Client: The target is sulfurtransferase complex subunit TusB from a Pseudomonadales bacterium: MSTLHIINKQLPAQGLSACLRVMRPGDAILLIEDGVYLCATEPIAALPDTVHCHVLQEDLQARGLALPVAADNCQMVNYTGFVTLVCSHSRSLGWC

The starting nanobody, numbered sequentially along its chain, is: EVQLVESGGGLVQAGGSLRLSCVASGITISNHNMAWYRQPPGNERDWVATIKRSNLTYADSVKGRFTVSRDNAKNTLYLQMNSLEPEDTATYYCWDTGALIWGQGTLVTVSS

In silico complex, binder last:
């Protein structure tokens, strides 16, 4: 089992890269709230292929955002998907 | 009901080829990031390949031998496996990142 990394705020690229350095194979990322702005950023584009990144559709919609086609590493999920992610990982870590 | 069903596994001699299928029902997979994983006997699941909206990537151990593809009209993900080796023996699973579901797996056994 693995860790779900939840990011709920915009981070500078250095801070986001630090978060990503602790990830292990099988970990997942979930971008919520203001974290949804990160989905097209370079650290997310550079994620290893063993790590899946998700972005909450409801939080994109609340901000009037669409997921850009170029944000290939971000998979949109809805609130049901958020619950599934939390339930399918052995722990969740928030990043501030 | 939403599910992924893998098929195409079986026994094959080393050097042989197999094509695995992962048929999705209850969802449309065309814009989902999807992956193949494999679980060798007695080991953890290992990542094999990922197909994204505009990119595909492979584990180093399978590069040049395995090809992932997707047929949107059939709502099916494929894994073409060539030049199979005994260490490729595993249960192969497909994973849909958008629907957050695994398939049931299909067993591939590669004999010497």
């Amino acid at each position: 089992m693995s860790t779900l990394h939840i990011i709920n705020k915009q981070l500078p690229a250095q801070g986001l890269s630090a978060c990503l350095r602790v990830m292990r194979p099988g970990d997942a990322i979930l971008l919520i709230e203001d974290g949804v702005y990160l989905c097209a950023t370079e650290p997310i584009a550079a994620l290893p292929d063993t790590v899946h990144c998700h972005v909450l559709q409801e939080d994109l919609q609340a901000r009037g955002l669409a997921l850009p086609v170029a944000a290939d590493n971000c998979q949109m999920v809805n609130y049901t998907g958020f619950v599934t992610l939390v339930c399918s990982h052995s722990r969740s870590l928030g990043w501030c | 009901e939403v599910q992924l069903v893998e098929s195409g596994g079986g026994l094959v001699q080393a050097g042989g080829s197999l094509r695995l299928s992962c048929v999705a029902s209850g969802i449309t997979i065309s814009n989902h990031n999807m992956a193949w994983y494999r679980q060798p006997p007695g080991n953890e699941r290992d990542w094999v390949a990922t197909i994204k909206r505009s990119n595909l990537t492979y584990a180093d151990s399978v590069k040049g031998r395995f090809t992932v593809s997707r047929d949107n009209a059939k709502n099916t993900l494929y894994l073409q496996m060539n030049s199979l080796e005994p260490e490729d023996t595993a249960t192969y699973y497909c994973w849909d990142t958008g629907a957050l579901i695994w398939g049931q797996g299909t067993l591939v056994t590669v004999s010497s």

Consultant: Every structure and binding effect discussed here is inferred by computation, not observed.

Client: In the binder's CDR2, K52 forms a salt bridge with target D49 and contacts D72 and N73. In CDR3, L100 rests against target G81, T84 and L85. Tell me if K52→L + L100→M compromises predicted binding.

Consultant: Yes, predicted binding is compromised, and no reliable pose emerges. Leucine cannot form that salt bridge, which may matter, but the two edits cannot be judged separately.

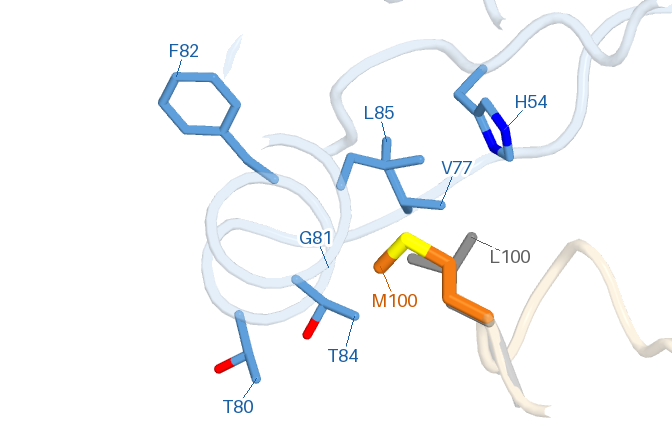
L100→M is overlaid on the parent's pose near target G81, T84 and L85, with the old side chain gray, the new one orange and target residues blue. Throughout, dashed lines are the polar contacts of just the one model drawn; the text counts only contacts that most of the models share.

Client: Binder T57 in CDR2 hydrogen-bonds to target D49 and lies against it. Does T57→D reduce the modelled hold on the target?

Consultant: Yes, the modelled hold is reduced, and the binder's placement is uncertain. Replacing a hydrogen-bond donor with a carboxylate probably sets two negative charges against each other.

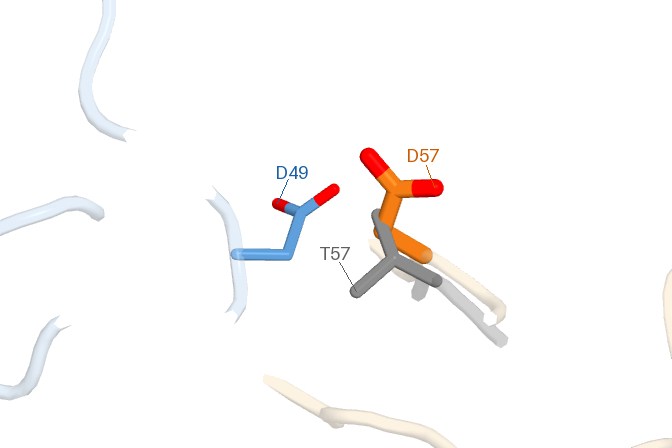
T57→D is shown with target D49.

Client: Binder S54 in CDR2 hydrogen-bonds to target D72 through both side chain and backbone. How does predicted binding shift, if at all, with S54→Y?

Consultant: It shifts sharply upward in the prediction, so this design becomes the parent sequence. Tyrosine keeps the backbone bond and packs against target V69 and D72. Covering that greasy valine with a ring probably outweighs losing serine's side-chain bond. Binder N55, W95 and T97 also gain hydrogen bonds to target D72, H52 and H54, respectively.

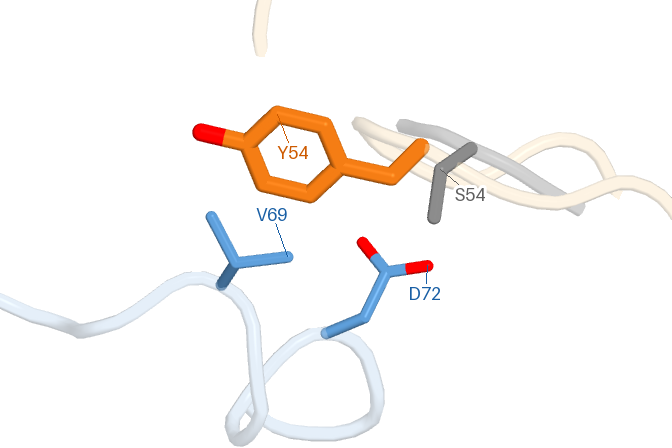
S54→Y is shown with target V69 and D72.

Client: Binder L100 now touches target H54 as well as the helix bearing G81, T84 and L85. Is L100→F expected to bind more tightly or more loosely than the parent sequence?

Consultant: More loosely, by the prediction. Phenylalanine keeps those neighbors and also reaches target V77, so the contacts alone don't explain the loss. A rigid ring may fit this spot less comfortably than leucine.

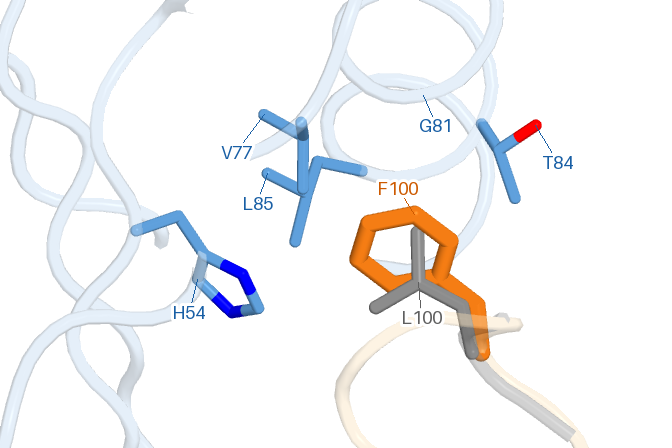
L100→F is shown with target H54, V77, G81, T84 and L85.

Client: Binder T97 in CDR3 sits against target H52, H54 and Q75, with a backbone hydrogen bond to H54. I need predicted binding at least as good as the parent's. Does T97→I clear that bar?

Consultant: No, it is predicted to fall short. Isoleucine touches the same residues, but the backbone bond disappears, as does binder W95's bond to target H52. The larger side chain may nudge CDR3 out of position on these polar strands.

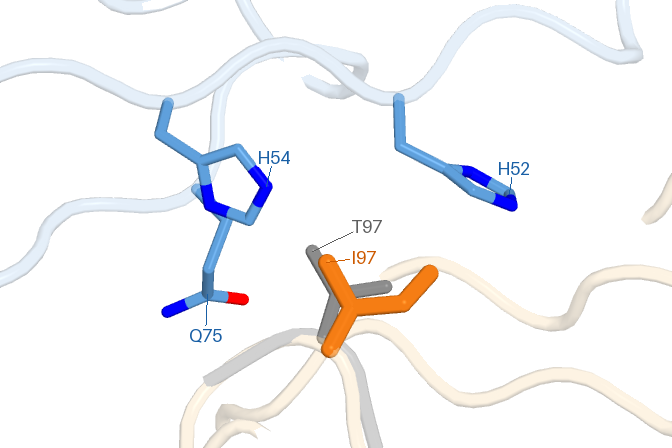
T97→I is shown with target H52, H54 and Q75.

Client: Binder R53 in CDR2 forms a salt bridge with target D72 and hydrogen-bonds to the backbone of A71 and C74. Binder Y54 covers target V69 and D72. Hypothetically, would R53→L + Y54→N make computed binding worse or better?

Consultant: Much worse, as computed, with no dependable pose. Arginine's polar contacts and tyrosine's ring are removed together, so either or both could be responsible.

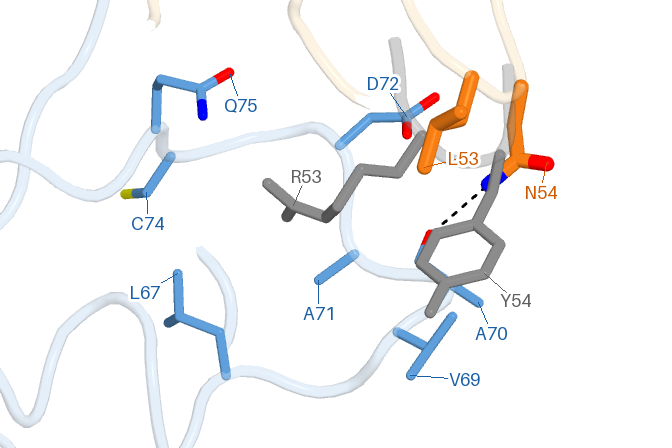
R53→L + Y54→N is shown with target L67, V69, A71, D72 and C74.

Client: Binder N33 in CDR1 hydrogen-bonds to the backbone of target D72, and through its own backbone to Q75. Binder N55 in CDR2 bonds to target D72 through side chain and backbone. Tell me if N33→I + N55→G compromises predicted binding.

Consultant: It doesn't; it strengthens predicted binding, and this design is the new parent sequence. I33 packs against target N73, C74 and Q75, and both positions keep the bonds made by their own backbones. Binder R53 loses its bonds to target A71 and C74. Added packing and glycine's freedom to turn could each help, but neither edit can take sole credit.

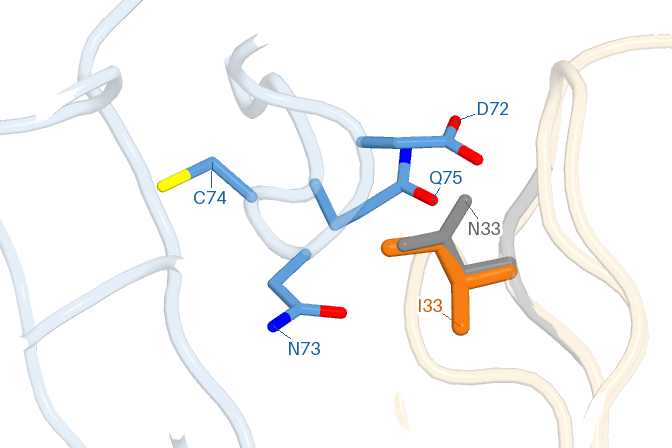
N33→I is shown with target D72, N73, C74 and Q75.

Client: Binder R53 now leans on target L67, with a backbone hydrogen bond to D72. Does R53→Q reduce the modelled hold?

Consultant: Yes, the modelled hold is greatly reduced, and no trustworthy pose remains. Glutamine is shorter and neutral, so it may lose both the reach to target L67 and the attraction to this acidic loop.

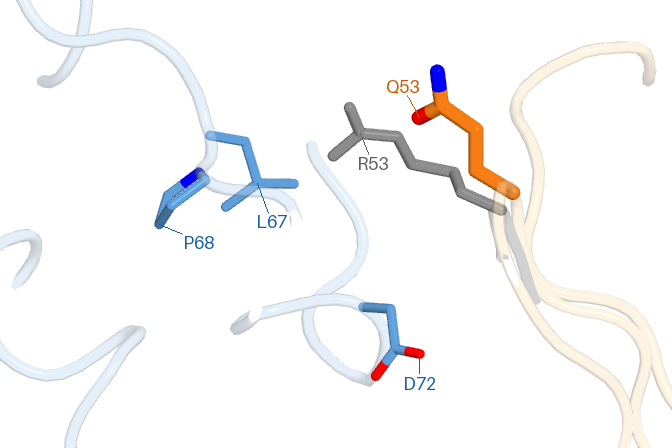
R53→Q is shown with target L67, P68 and D72.

Client: Binder T57 still hydrogen-bonds to target D49. How does predicted binding shift with T57→L?

Consultant: It shifts far downward in the prediction. Leucine touches target D49 but cannot hydrogen-bond to it. In the binder's framework, Y37 loses its bond to target H52, and W47 comes away from target D49 and T50, although binder R53 regains its bond to target A71. Considering aspartate too, this position seems to need a small, neutral donor.

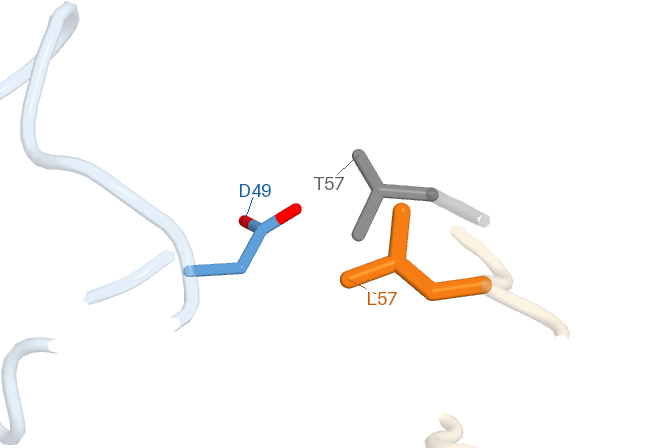
T57→L is shown with target D49.

Client: Binder I33 lies along target N73, C74 and Q75, while binder Y54 covers target V69 and D72. Is I33→N + Y54→S expected to bind more tightly or more loosely than the parent sequence?

Consultant: Far more loosely, by the prediction, and without a convincing pose. This is the starting sequence with only G55 changed, so glycine alone apparently cannot sustain the gains. The packing from I33, Y54 or both probably matters.

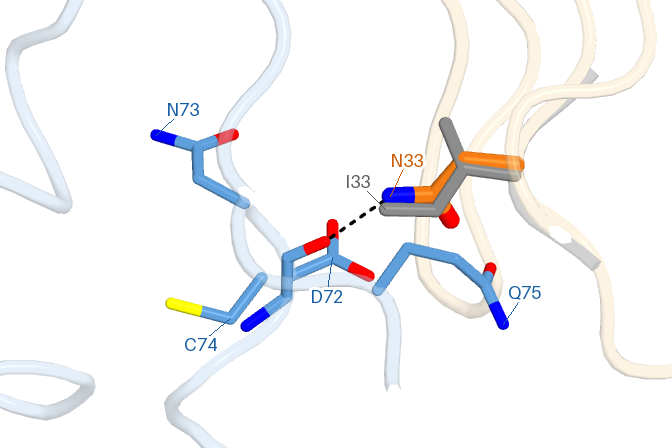
I33→N is shown with target D72, N73, C74 and Q75.

Client: The binder's own T50, in CDR2, only grazes target D49. I need to match or beat the parent's predicted binding. Does T50→D clear that bar?

Consultant: No, it is predicted to fall far short. Aspartate gains a hydrogen bond to target H52, but binder Y37 loses its bond there. Binder K52's salt bridge and T57's hydrogen bond to target D49 also go. The new negative charge probably repels D49 and disrupts the surrounding network.

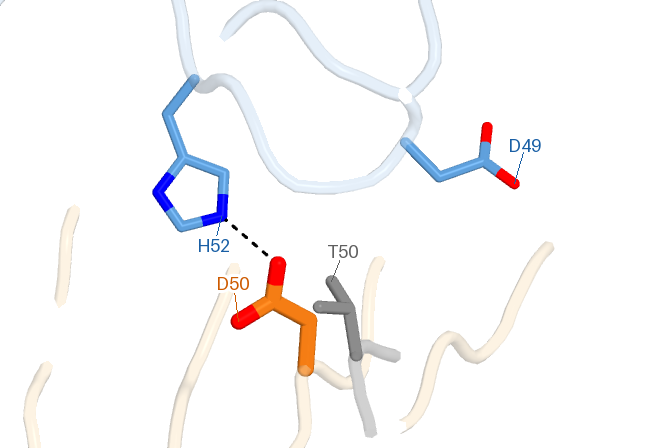
Binder T50→D is shown with target D49 and H52.

Client: Back to binder R53, with its side chain on target L67 and its backbone bonded to D72. Hypothetically, would R53→N make computed binding worse or better?

Consultant: Much worse, as computed, and the pose is unreliable. Asparagine is uncharged and even shorter than glutamine, so polarity alone seems a poor substitute for arginine.

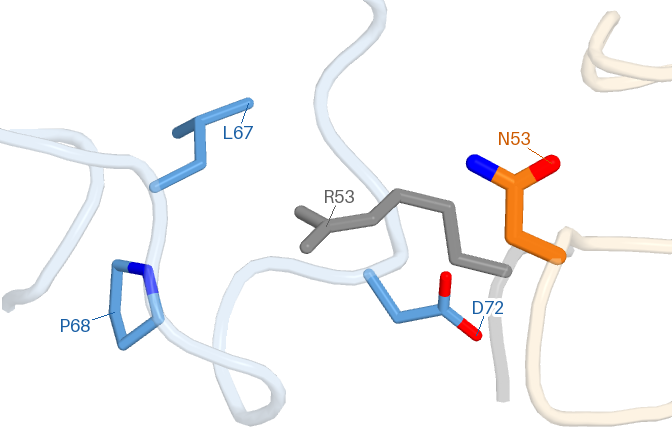
R53→N is shown with target L67, P68 and D72.

Client: Binder I33 packs along target N73 to Q75, and binder T50 brushes target D49. Tell me if I33→S + T50→H compromises predicted binding.

Consultant: Yes, predicted binding is severely compromised, with no credible pose. Serine offers less packing surface, and histidine could crowd the network around target D49. The pair doesn't reveal which matters more.

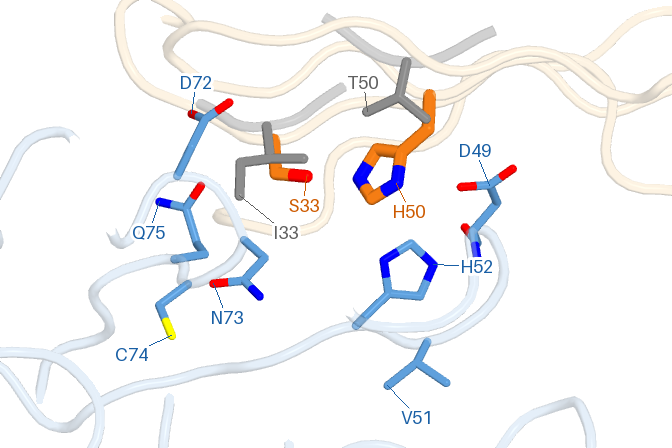
I33→S + T50→H is shown with target D49, H52, N73, C74 and Q75.

Client: Binder G98 in CDR3 makes only faint contact with target Q75 and V77. Does G98→D reduce the modelled hold?

Consultant: Yes, the modelled hold is greatly reduced, and the binder has no clear placement. There may be no room for a side chain, or the loop may need a backbone shape that favors glycine.

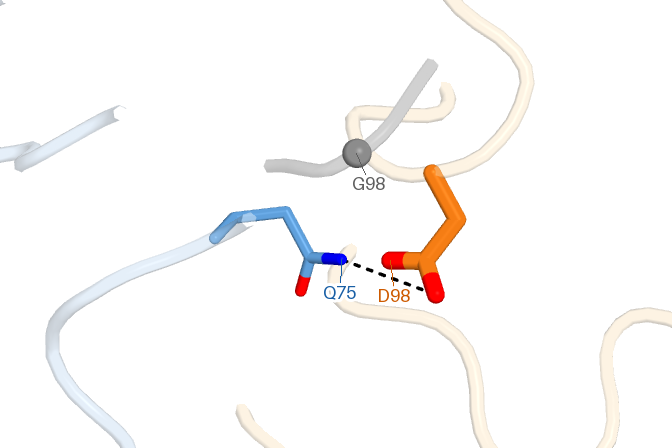
G98→D is shown with target Q75.

Client: At that same glycine, beside target Q75 and V77, how does predicted binding shift with G98→S?

Consultant: It shifts far downward in the prediction. Serine packs against target Q75, so the contacts offer no explanation. Since a small neutral residue also fares badly, aspartate's charge is unlikely to be the whole problem.

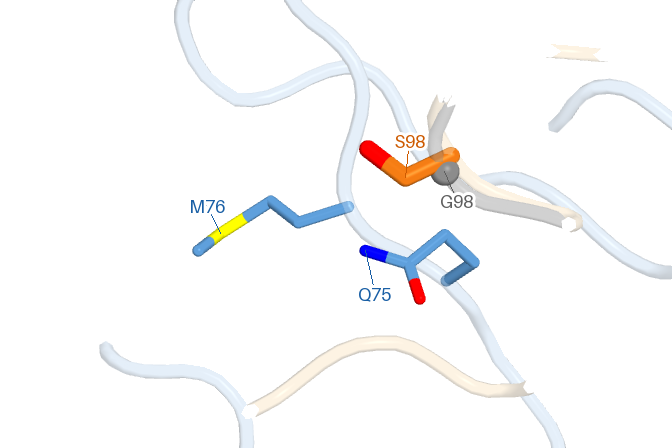
G98→S is shown with target Q75 and M76.

Client: Binder R53 contacts target L67 and D72, while binder G98 skims target Q75 and V77. Is R53→W + G98→H expected to bind more tightly or more loosely than the parent sequence?

Consultant: Far more loosely, by the prediction, and no pose can be trusted. Both positions resist other single edits, so either bulky ring could be the cause.

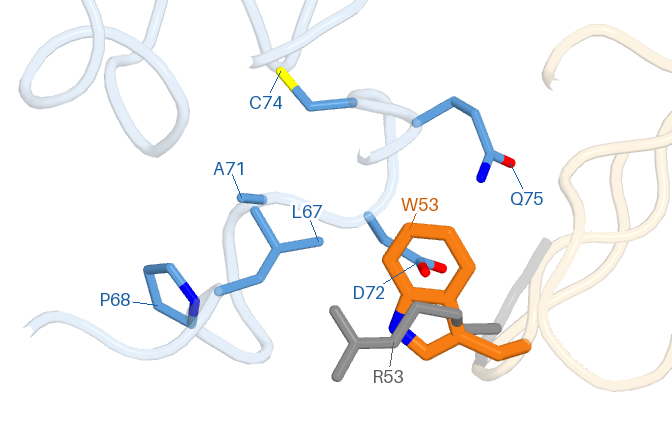
R53→W is overlaid on the parent's pose near target L67, P68, D72 and Q75.

Client: Consider binder R53 again, touching target L67 and D72. I need predicted binding no weaker than the parent's. Does R53→K clear that bar?

Consultant: No, it is predicted to fall far short. Lysine keeps the positive charge and the backbone bond to target D72, but loses contact with L67. Charge alone therefore seems insufficient; arginine's length and flat guanidinium group probably count.

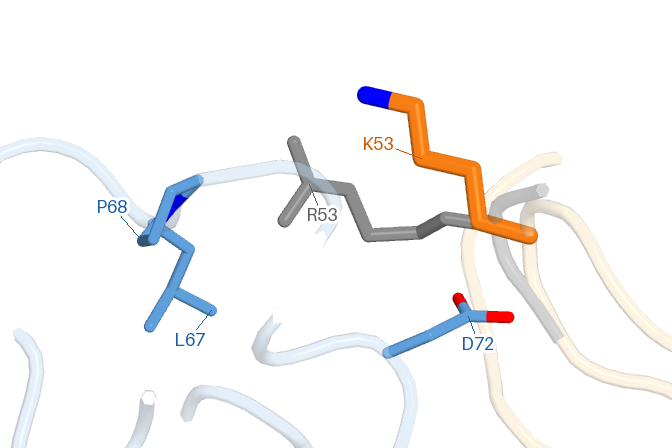
R53→K is shown with target L67, P68 and D72.

Client: Which design is best overall?

Consultant: The one carrying N33→I + S54→Y + N55→G. It is predicted to bind far better than the start, with moderate confidence in its modelled interface. Its sequence is: EVQLVESGGGLVQAGGSLRLSCVASGITISNHIMAWYRQPPGNERDWVATIKRYGLTYADSVKGRFTVSRDNAKNTLYLQMNSLEPEDTATYYCWDTGALIWGQGTLVTVSS

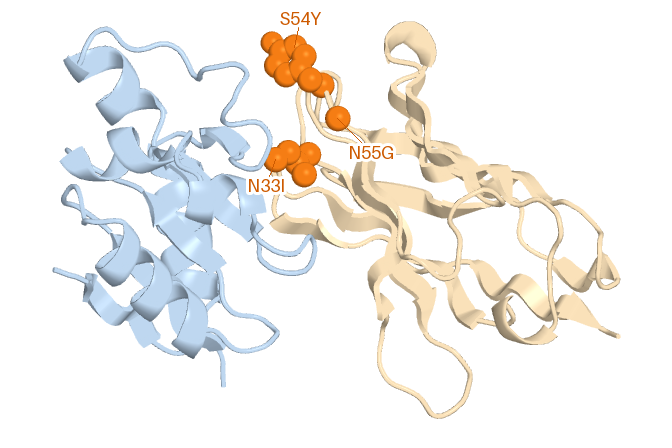
The final complex has the target in pale blue, the binder in pale orange and the side chains changed from the start as orange spheres.

Client: What does this target want from a binder?

Consultant: Along the target's L67 to Q75 stretch, the predictions favor backbone hydrogen bonds reinforced by packing: arginine at binder 53, tyrosine at 54, and isoleucine at 33 together with glycine at 55. Around target D49, they favor binder K52 for the salt bridge and T57 as a small donor, with W47 and T50 retained.

Against the target's strands, the favored design bonds binder Y37 and W95 to target H52, fits a compact threonine at 97 and keeps glycine at 98. Against the helix, leucine at 100 is preferred to phenylalanine.

The predictions argue against acidic residues near target D49, replacements for binder R53 and extra bulk at binder 57, 97, 98 or 100. A new contact is no assurance of better predicted binding, especially when it costs existing hydrogen bonds.